# A minibinder against a gammaproteobacterial leucine-rich repeat protein

The site on this leucine-rich repeat domain-containing protein, from unclassified Gammaproteobacteria, posed a problem of mixed chemistry. Its strands set nonpolar side chains beside polar and charged ones, and a neighboring helix presented arginine and glutamines. A binder had to cover greasy surface without stranding polar groups away from water.

All structures and changes in binding described here were predicted, and none was measured.

Target sequence: MLENETLDADLQGCINLALRQQNLSNPSEITVLSCANSEIQTLDNIGLLPRLRFLDVSGNQITNITPLEALPELSGINLANNQIAEIGPLFNLPSLTSVLLEGNGAIPCTQLRLLQQKLEHTFSLPNRCSPQR

Starting binder, 94 residues: PKTKKEIKKLLKEAYEKAVKENEKESEKEEDEDYGYENERAMSNIFRSVLDWVERGELDAVAEILEEWLEQYKNKNGKFIYKLVKEFLKIIKNA

Predicted structure:
């Protein structure tokens, strides 16, 4: 049985640009990546960048963030303006200190409150999660 | 201390200057993708920094920018490096 480890084509394009501009030959050396507004649909196989510490994938079409669990050093991520409805994987990231989630309107407020407890002053709840009277 | 609005204005001014410098240098290059690739990277970084300034703490933004700075410290990334260095100065002086 052969398995191909493929990245989203638009994500791969972003990685190729980063390799050229950071003067790197191996994706495993990348620690920062900005792929905003790139029509990315999946983060499958993002673990091919195991040293990634900062990732901006805002303004894409991402729904499943489970692949982020393969990034043990991920410290900051911008997930704004995607189609994310579940953020459970963020609680399994041992190095995570900062996350941006604005524009993902389907995330349950209970999950966002739990995330705020973990991150405290580095994460603000969206207005829709404010208590009503 | 500077407000987030003042910080974002300074960041925008630095970004616009870097874009103009990239346009001038790209007219000298035979590689027609050179200017486009630089501008794409600079635009993505600018938008990312604006988001982090609006939503995060400035100490966290400075830490992210220092990582970006180190990764673009080379000939291929000189315009991105210069931009990130200016952003870092703005954030640290805020």
């Amino acid at each position: 049985m052969l398995e191909n480890e493929t990245l989203d084509a638009d994500l791969q394009g972003c990685i190729n640009l980063a390799l050229r501009q950071q003067n790197l030959s191996n994706p495993s050396e990348i620690t920062v990546l900005s792929c905003a507004n790139s029509e990315i649909q999946t983060l499958d196989n993002i673990g091919l960048l195991p040293r990634l510490r900062f990732l901006d994938v805002s303004g894409n079409q991402i729904t499943n963030i489970t692949p982020l669990e393969a990034l043990p050093e991920l410290s900051g991520i911008n997930l704004a303006n995607n189609q994310i409805a579940e953020i459970g994987p963020l609680f399994n990231l041992p190095s995570l200190t900062s996350v941006l989630l604005e524009g993902n309107g389907a995330i349950p407020c209970t999950q966002l409150r739990l995330l705020q407890q973990k991150l405290e002053h580095t994460f603000s709840l969206p207005n829709r999660c404010s208590p009503q009277r | 201390p500077k407000t987030k609005k003042e910080i974002k204005k300074l960041l925008k001014e630095a970004y616009e200057k870097a874009v103009k410098e990239n346009e001038k240098e790209s007219e000298k290059e035979e590689d027609e993708d050179y200017g486009y690739e630089n501008e794409r990277a600079m635009s993505n970084i600018f938008r990312s920094v604006l988001d982090w300034v609006e939503r995060g703490e400035l100490d966290a933004v400075a830490e992210i920018l220092e990582e970006w700075l180190e990764q673009y410290k080379n000939k291929n990334g000189k315009f991105i490096y210069k931009l990130v260095k200016e952003f870092l100065k703005i954030i640290k002086n805020a």

Each variant was built on and compared with the reference, the best design up to that point. Edits were carried forward only where stated.

Variant 1. R55D + E67G was modeled and appeared to impair binding severely. Binder Arg55 and Glu67 had formed salt bridges with target Glu102 and Arg53, respectively. The variant could not be placed reliably on the target. Reversing one charge and deleting the other may have contributed, as may glycine's tendency to loosen a helix.

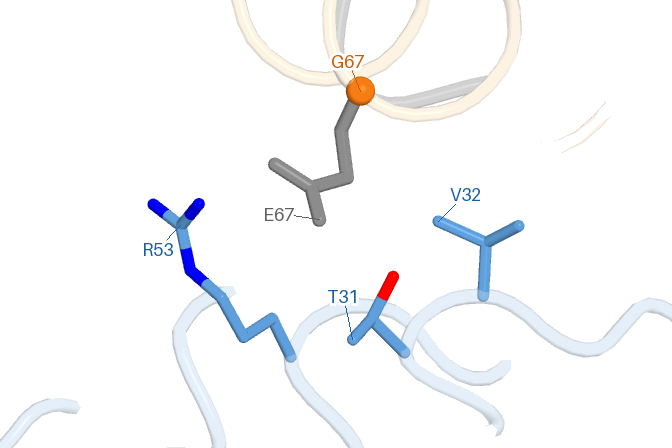
E67G laid onto the earlier pose near target Thr31, Val32 and Arg53, with the old side chain gray, the new one orange and target residues blue. The close-ups each come from a single predicted structure, whose polar contacts are dashed; the discussion ignores those that don't recur across predictions.

Variant 2. Edited by E37D + N38S, the binder was predicted to bind about as strongly. The shorter Asp37 kept the contact with target Leu17 and the salt bridge to target Arg20. Both positions lost hydrogen bonds to target Gln21, which suggested that these bonds mattered little.

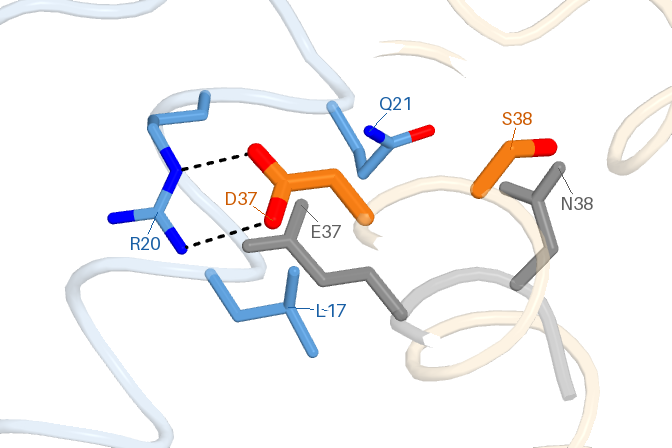
E37D + N38S beside target Leu17, Arg20 and Gln21.

Variant 3. For N38D + R47L + R55K, predicted binding strength shrank sharply. Binder Lys55 still touched target Leu100 but, although positive, missed the salt bridge to target Glu102. Binder Asp38 lost the hydrogen bond to target Gln21, and Leu47 found no lasting partner. The edits' separate costs were unresolved.

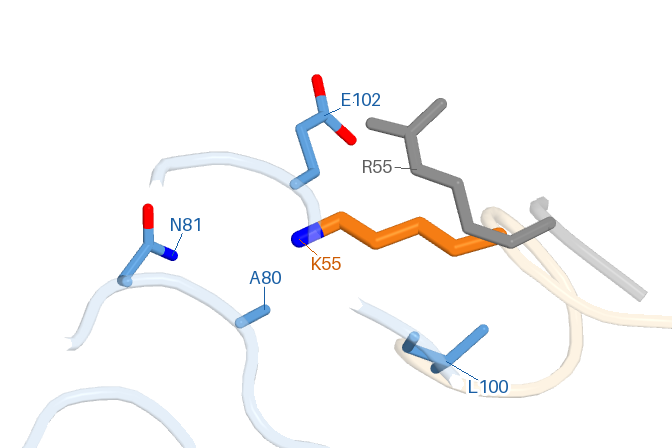
R55K near target Leu100 and Glu102.

Variant 4. When D51E + N76L was applied, modeled binding weakened greatly. Binder Glu51 preserved the hydrogen bond to target Asn78. Leucine, however, could not reproduce binder Asn76's hydrogen bonds to target Asn23 and the backbone of target Arg20, making this loop edit the likelier cause.

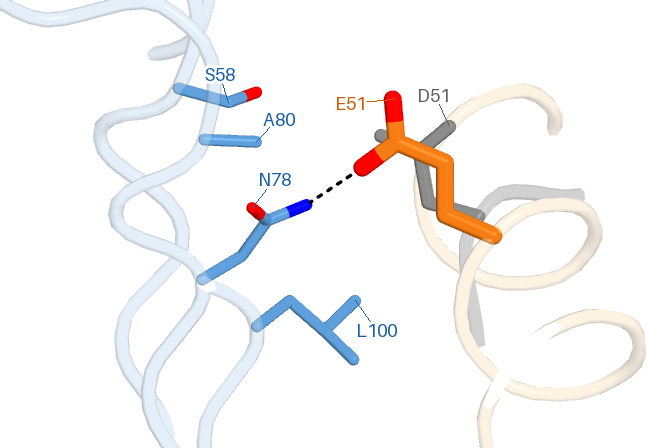
D51E near target Asn78, Ala80 and Leu100.

Variant 5. Judged against the reference, W52L + E67Y conferred much diminished predicted binding. Binder Trp52 had covered a broad patch including target Asn78, Ser98 and Leu100. Leucine offered less surface, and tyrosine lacked the charge that had paired with target Arg53. No dependable arrangement emerged to show which mattered.

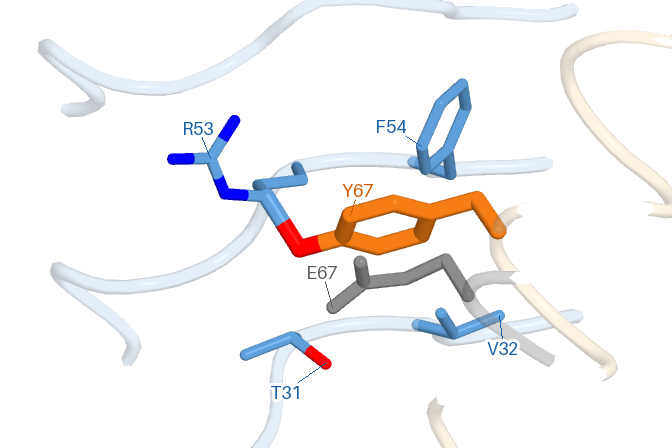
E67Y near target Thr31, Val32, Arg53 and Phe54.

Variant 6. In the model, N38Y + R40K appeared to leave binding about the same. Binder Tyr38 rested against target Gln21 instead of hydrogen bonding to it, and Lys40 took over arginine's contact with target Leu17. Position 38 thus seemed to accept both small and bulky residues.

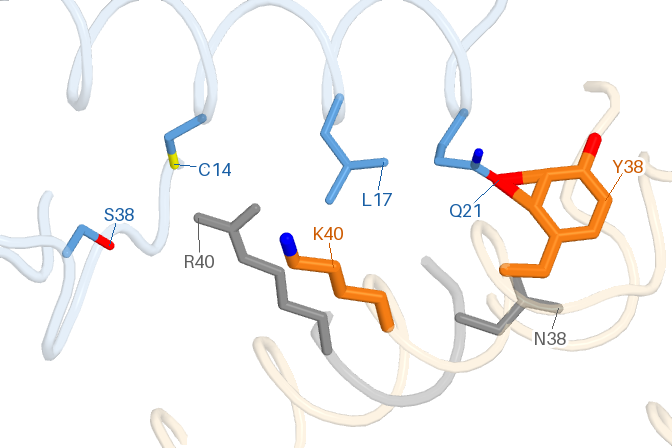
N38Y + R40K beside target Leu17 and Gln21.

Variant 7. With N44Y + R55Q, the binder was expected to bind far less strongly. Where binder Asn44 had only grazed the target, tyrosine reached target Cys14, Leu17, Ser34 and Cys35 and hydrogen bonded to target Ser38. Yet the binder shifted, and its neutral Gln55 could not form the salt bridge to target Glu102. New local contacts did not ensure a better overall fit.

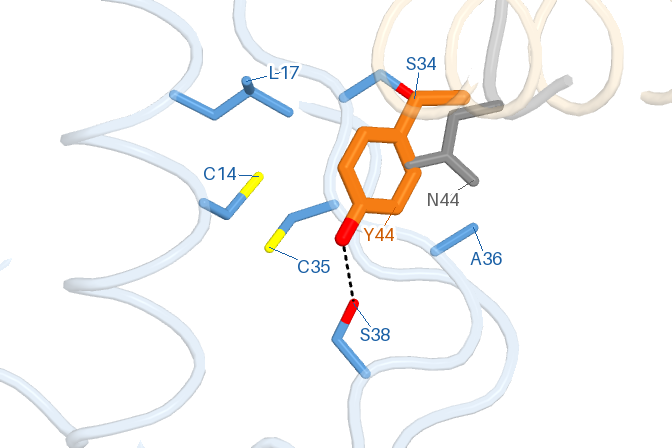
N44Y among target Cys14, Leu17, Ser34, Cys35 and Ser38.

Variant 8. For R40M + E57K, computed binding strength persisted roughly unchanged. Binder Met40 kept the contact with target Leu17, while Lys57 drew back from target Thr122. Neither original side chain had formed a salt bridge with the target, which may explain why their charges could change.

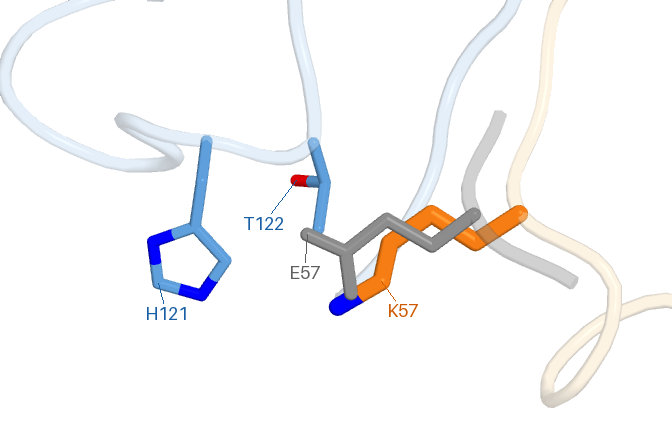
E57K near target His121 and Thr122.

Variant 9. Once A41E + I45M + R55N was applied, predicted binding weakened drastically. Binder positions 41 and 45 made little or no contact before or after. Binder Asn55 gave up arginine's contacts with target Leu100 and Glu102 and merely brushed target Thr97, Ser98 and Thr122. This was the clearest loss, though effects on the binder's own helix remained possible.

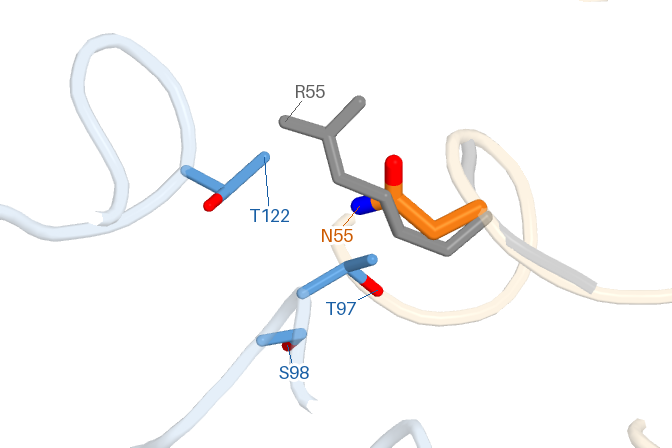
R55N near target Thr97, Ser98 and Thr122, with the old binder laid onto the new pose.

Variant 10. Relative to the reference, I64L + Q71A conferred improved predicted binding, and both edits were carried forward. Binder Leu64 lay against target Phe54, as isoleucine had. Binder Ala71 still touched target Gln22 but gave up hydrogen bonds to it and to target Thr31. The contacts did not explain the gain, although both new residues generally favor helices.

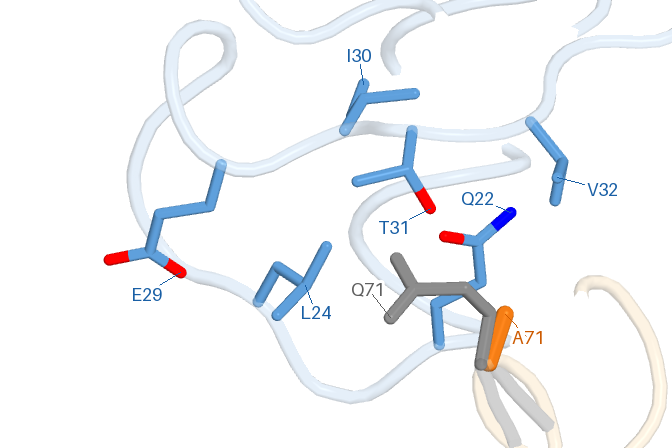
Q71A near target Gln22, Thr31 and Val32.

Variant 11. Modeling W52F + G77M indicated heavily impaired binding. Binder Phe52 traded tryptophan's broad footprint for target Phe54 and Leu100. Binder Met77 touched target Gln21 but lacked glycine's backbone hydrogen bond to it. Glycine permits loop geometries that other residues resist, so strain was one possible cause.

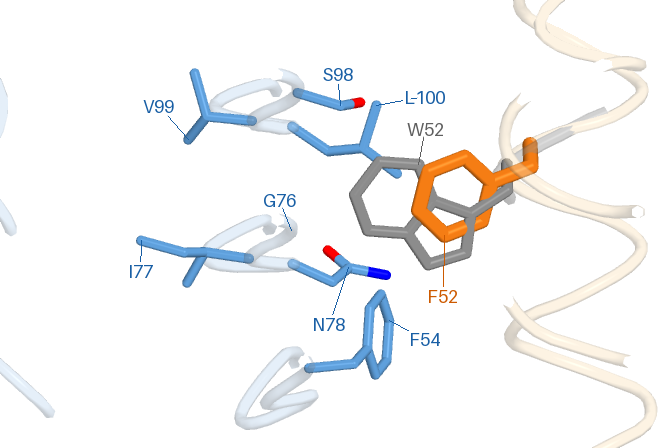
W52F near target Phe54, Asn78, Ser98 and Leu100.

Variant 12. Edited by N44D + W52F + E57L, the binder was predicted to bind more strongly, and this became the reference. Binder Asp44 settled against target Ser34, and Leu57 stayed on target Thr122. Binder Phe52 again met target Phe54 and Leu100, while Trp68 also reached that target phenylalanine. This nonpolar cluster may have helped, and W52F's presence here shifted suspicion in variant 11 toward G77M.

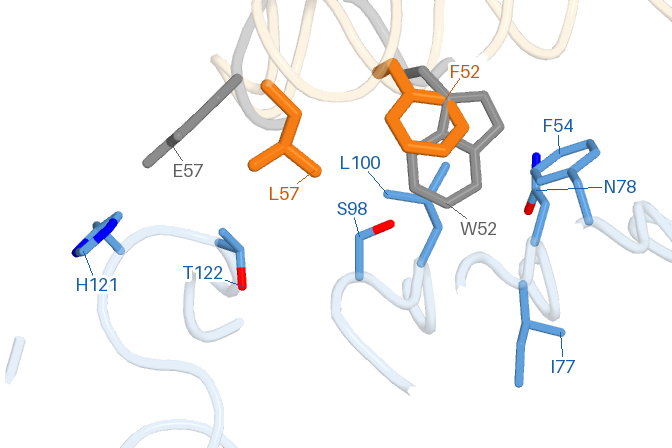
W52F + E57L near target Phe54, Leu100, His121 and Thr122.

Variant 13. For W68F + G77M, modeled binding strength fell steeply. Binder Phe68 kept tryptophan's contacts with target Val32 and Phe54. Binder Met77 pressed against target Gln21, where glycine had by then made only slight contact, and binder Asn74 and Asn76 lost their hydrogen bonds to the target backbone. The damage appeared to center on the loop.

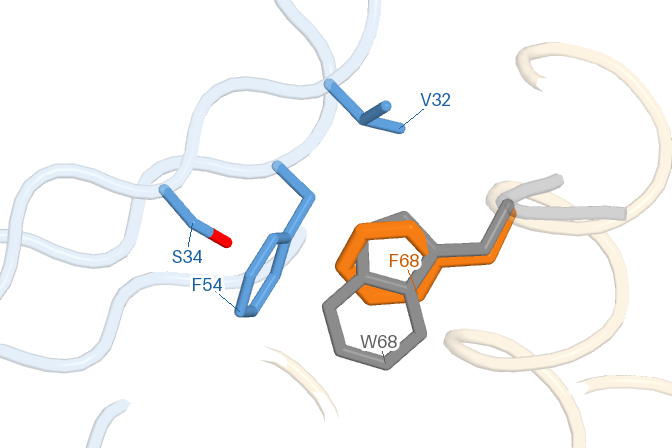
W68F beside target Val32, Ser34 and Phe54.

Variant 14. With E67A + G77M applied, computed binding weakened greatly. Binder Ala67 touched target Phe54 but lost the salt bridge to target Arg53, which binder Glu63 picked up. The same loop hydrogen bonds vanished as in variant 13, again implicating Met77 and leaving the cost of E67A uncertain.

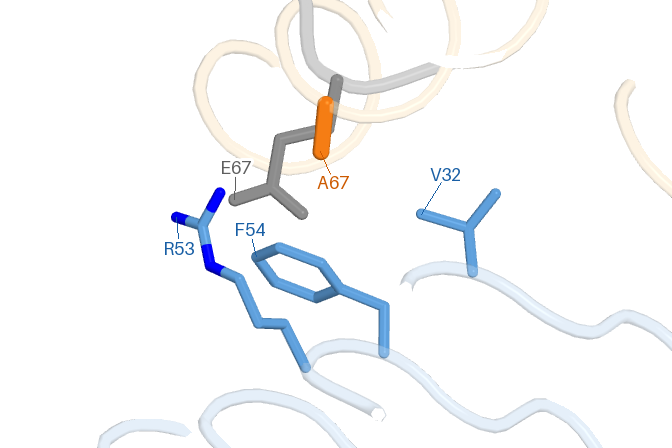
E67A near target Val32, Arg53 and Phe54.

Variant 15. Against the reference, E37D + K75P conferred essentially no change in predicted binding. Binder Asp37 reproduced glutamate's interactions with target Leu17, Arg20 and Gln21, so either acid seemed adequate. Binder loop position 75 had no sustained target contact as lysine or proline.

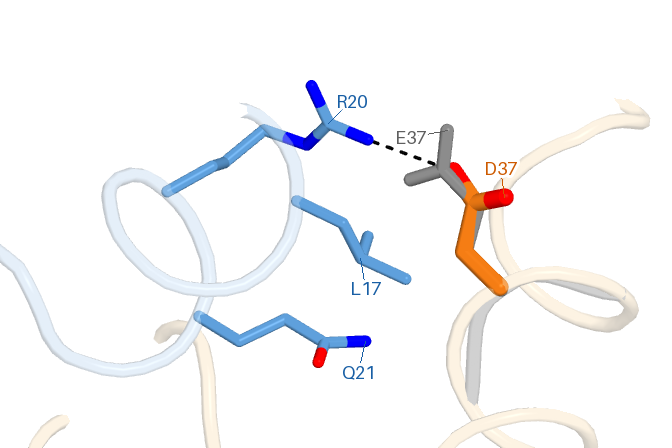
E37D beside target Leu17, Arg20 and Gln21.

Variant 16. F52W + I80V was modeled next and appeared to impair binding. Binder Trp52 regained much of its old footprint, but it and binder Trp68 both lost contact with target Phe54. The shorter binder Val80 scarcely reached target Gln21, which isoleucine had rested against. Either change could have been responsible.

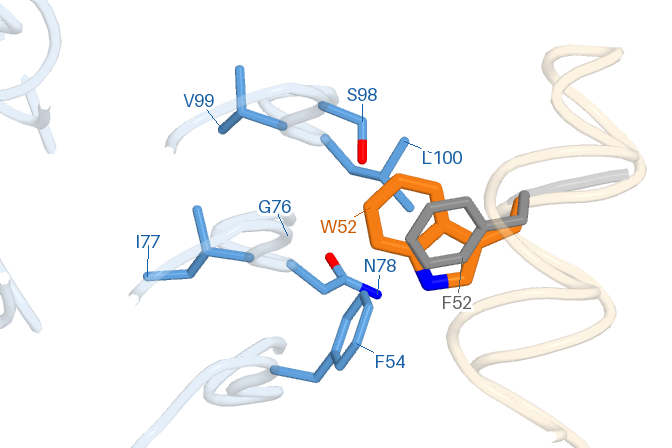
F52W near target Phe54, Gly76, Ile77, Ser98 and Leu100.

Variant 17. Carrying R55V + L64F, the binder was expected to bind about as strongly. Binder Arg55 had touched target Leu100 and Glu102, though without a salt bridge in this reference, and valine met target Ser124 instead. Binder Phe64 extended beyond target Phe54 to Ser75 and Gly76. Either the added surface compensated, or arginine mattered less in this background.

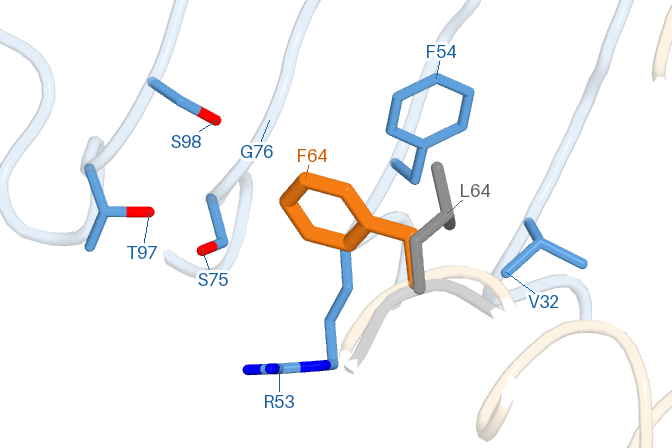
L64F near target Phe54, Ser75 and Gly76.

Variant 18. For R40K + D51L, predicted binding strength grew, and both edits were kept. Binder Lys40 exchanged arginine's hydrogen bond to target Ser38 for one to the backbone of target Ala36, which binder Asp44 also engaged. Binder Leu51 gave up a hydrogen bond to target Asn78 and lay against target Leu100 and Glu102. Removing an acid from beside that leucine and glutamate plausibly helped, but neither edit was tested alone.

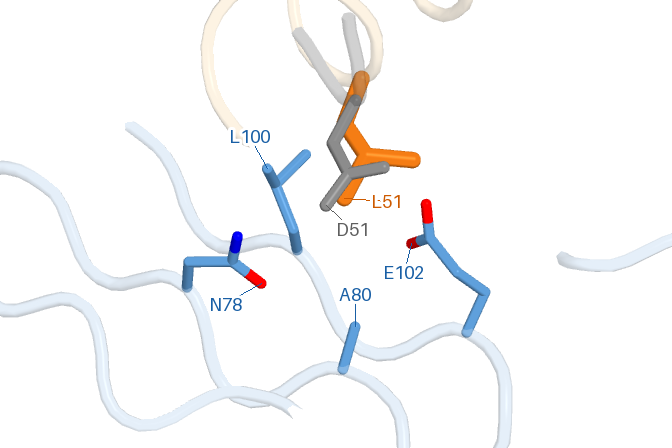
D51L near target Asn78, Leu100 and Glu102.

The best design was variant 18, predicted to bind far better than the starting binder. It carried R40K + N44D + D51L + W52F + E57L + I64L + Q71A.

Final sequence: PKTKKEIKKLLKEAYEKAVKENEKESEKEEDEDYGYENEKAMSDIFRSVLLFVERGLLDAVAELLEEWLEAYKNKNGKFIYKLVKEFLKIIKNA

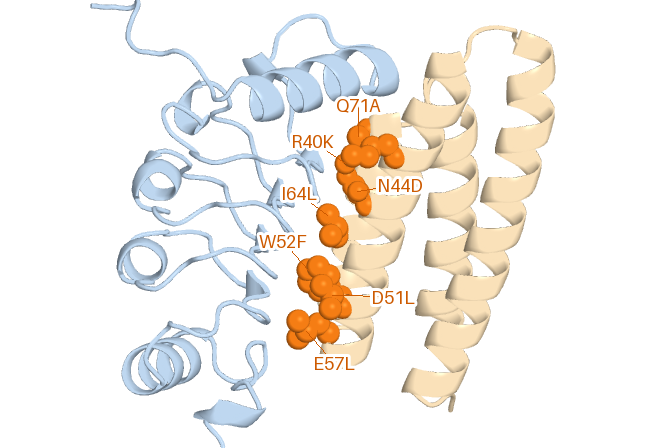
The whole final complex, with the target pale blue, the binder pale orange and side chains that differ from the start as orange spheres.

## What the predictions favored

Because edits always came in groups, each preference is an inference. The predictions favored nonpolar cover for target Val32, Phe54 and Leu100, supplied by binder Leu51, Phe52, Leu64 and Trp68. Around this patch they favored complementary charges: an acid at binder position 37 for target Arg20, Glu67 for target Arg53, and Arg55 for target Glu102, although valine at 55 was tolerated alongside Phe64. Binder Lys40 and Asp44 hydrogen bonded to the backbone of target Ala36, and binder Ser48 to target Asp56 and Asn78.

At the target's helix, the models favored binder Asn74 and Asn76 for backbone hydrogen bonds, glycine at 77, and Ala71, Tyr72 and Ile80 against the glutamines. Binder positions 38, 40, 57 and 75 appeared tolerant. The changes to avoid were methionine at 77 and leucine at 76 and, less certainly, tyrosine at 44, leucine at 52, other polar residues at 55 and loss of the acid at 67.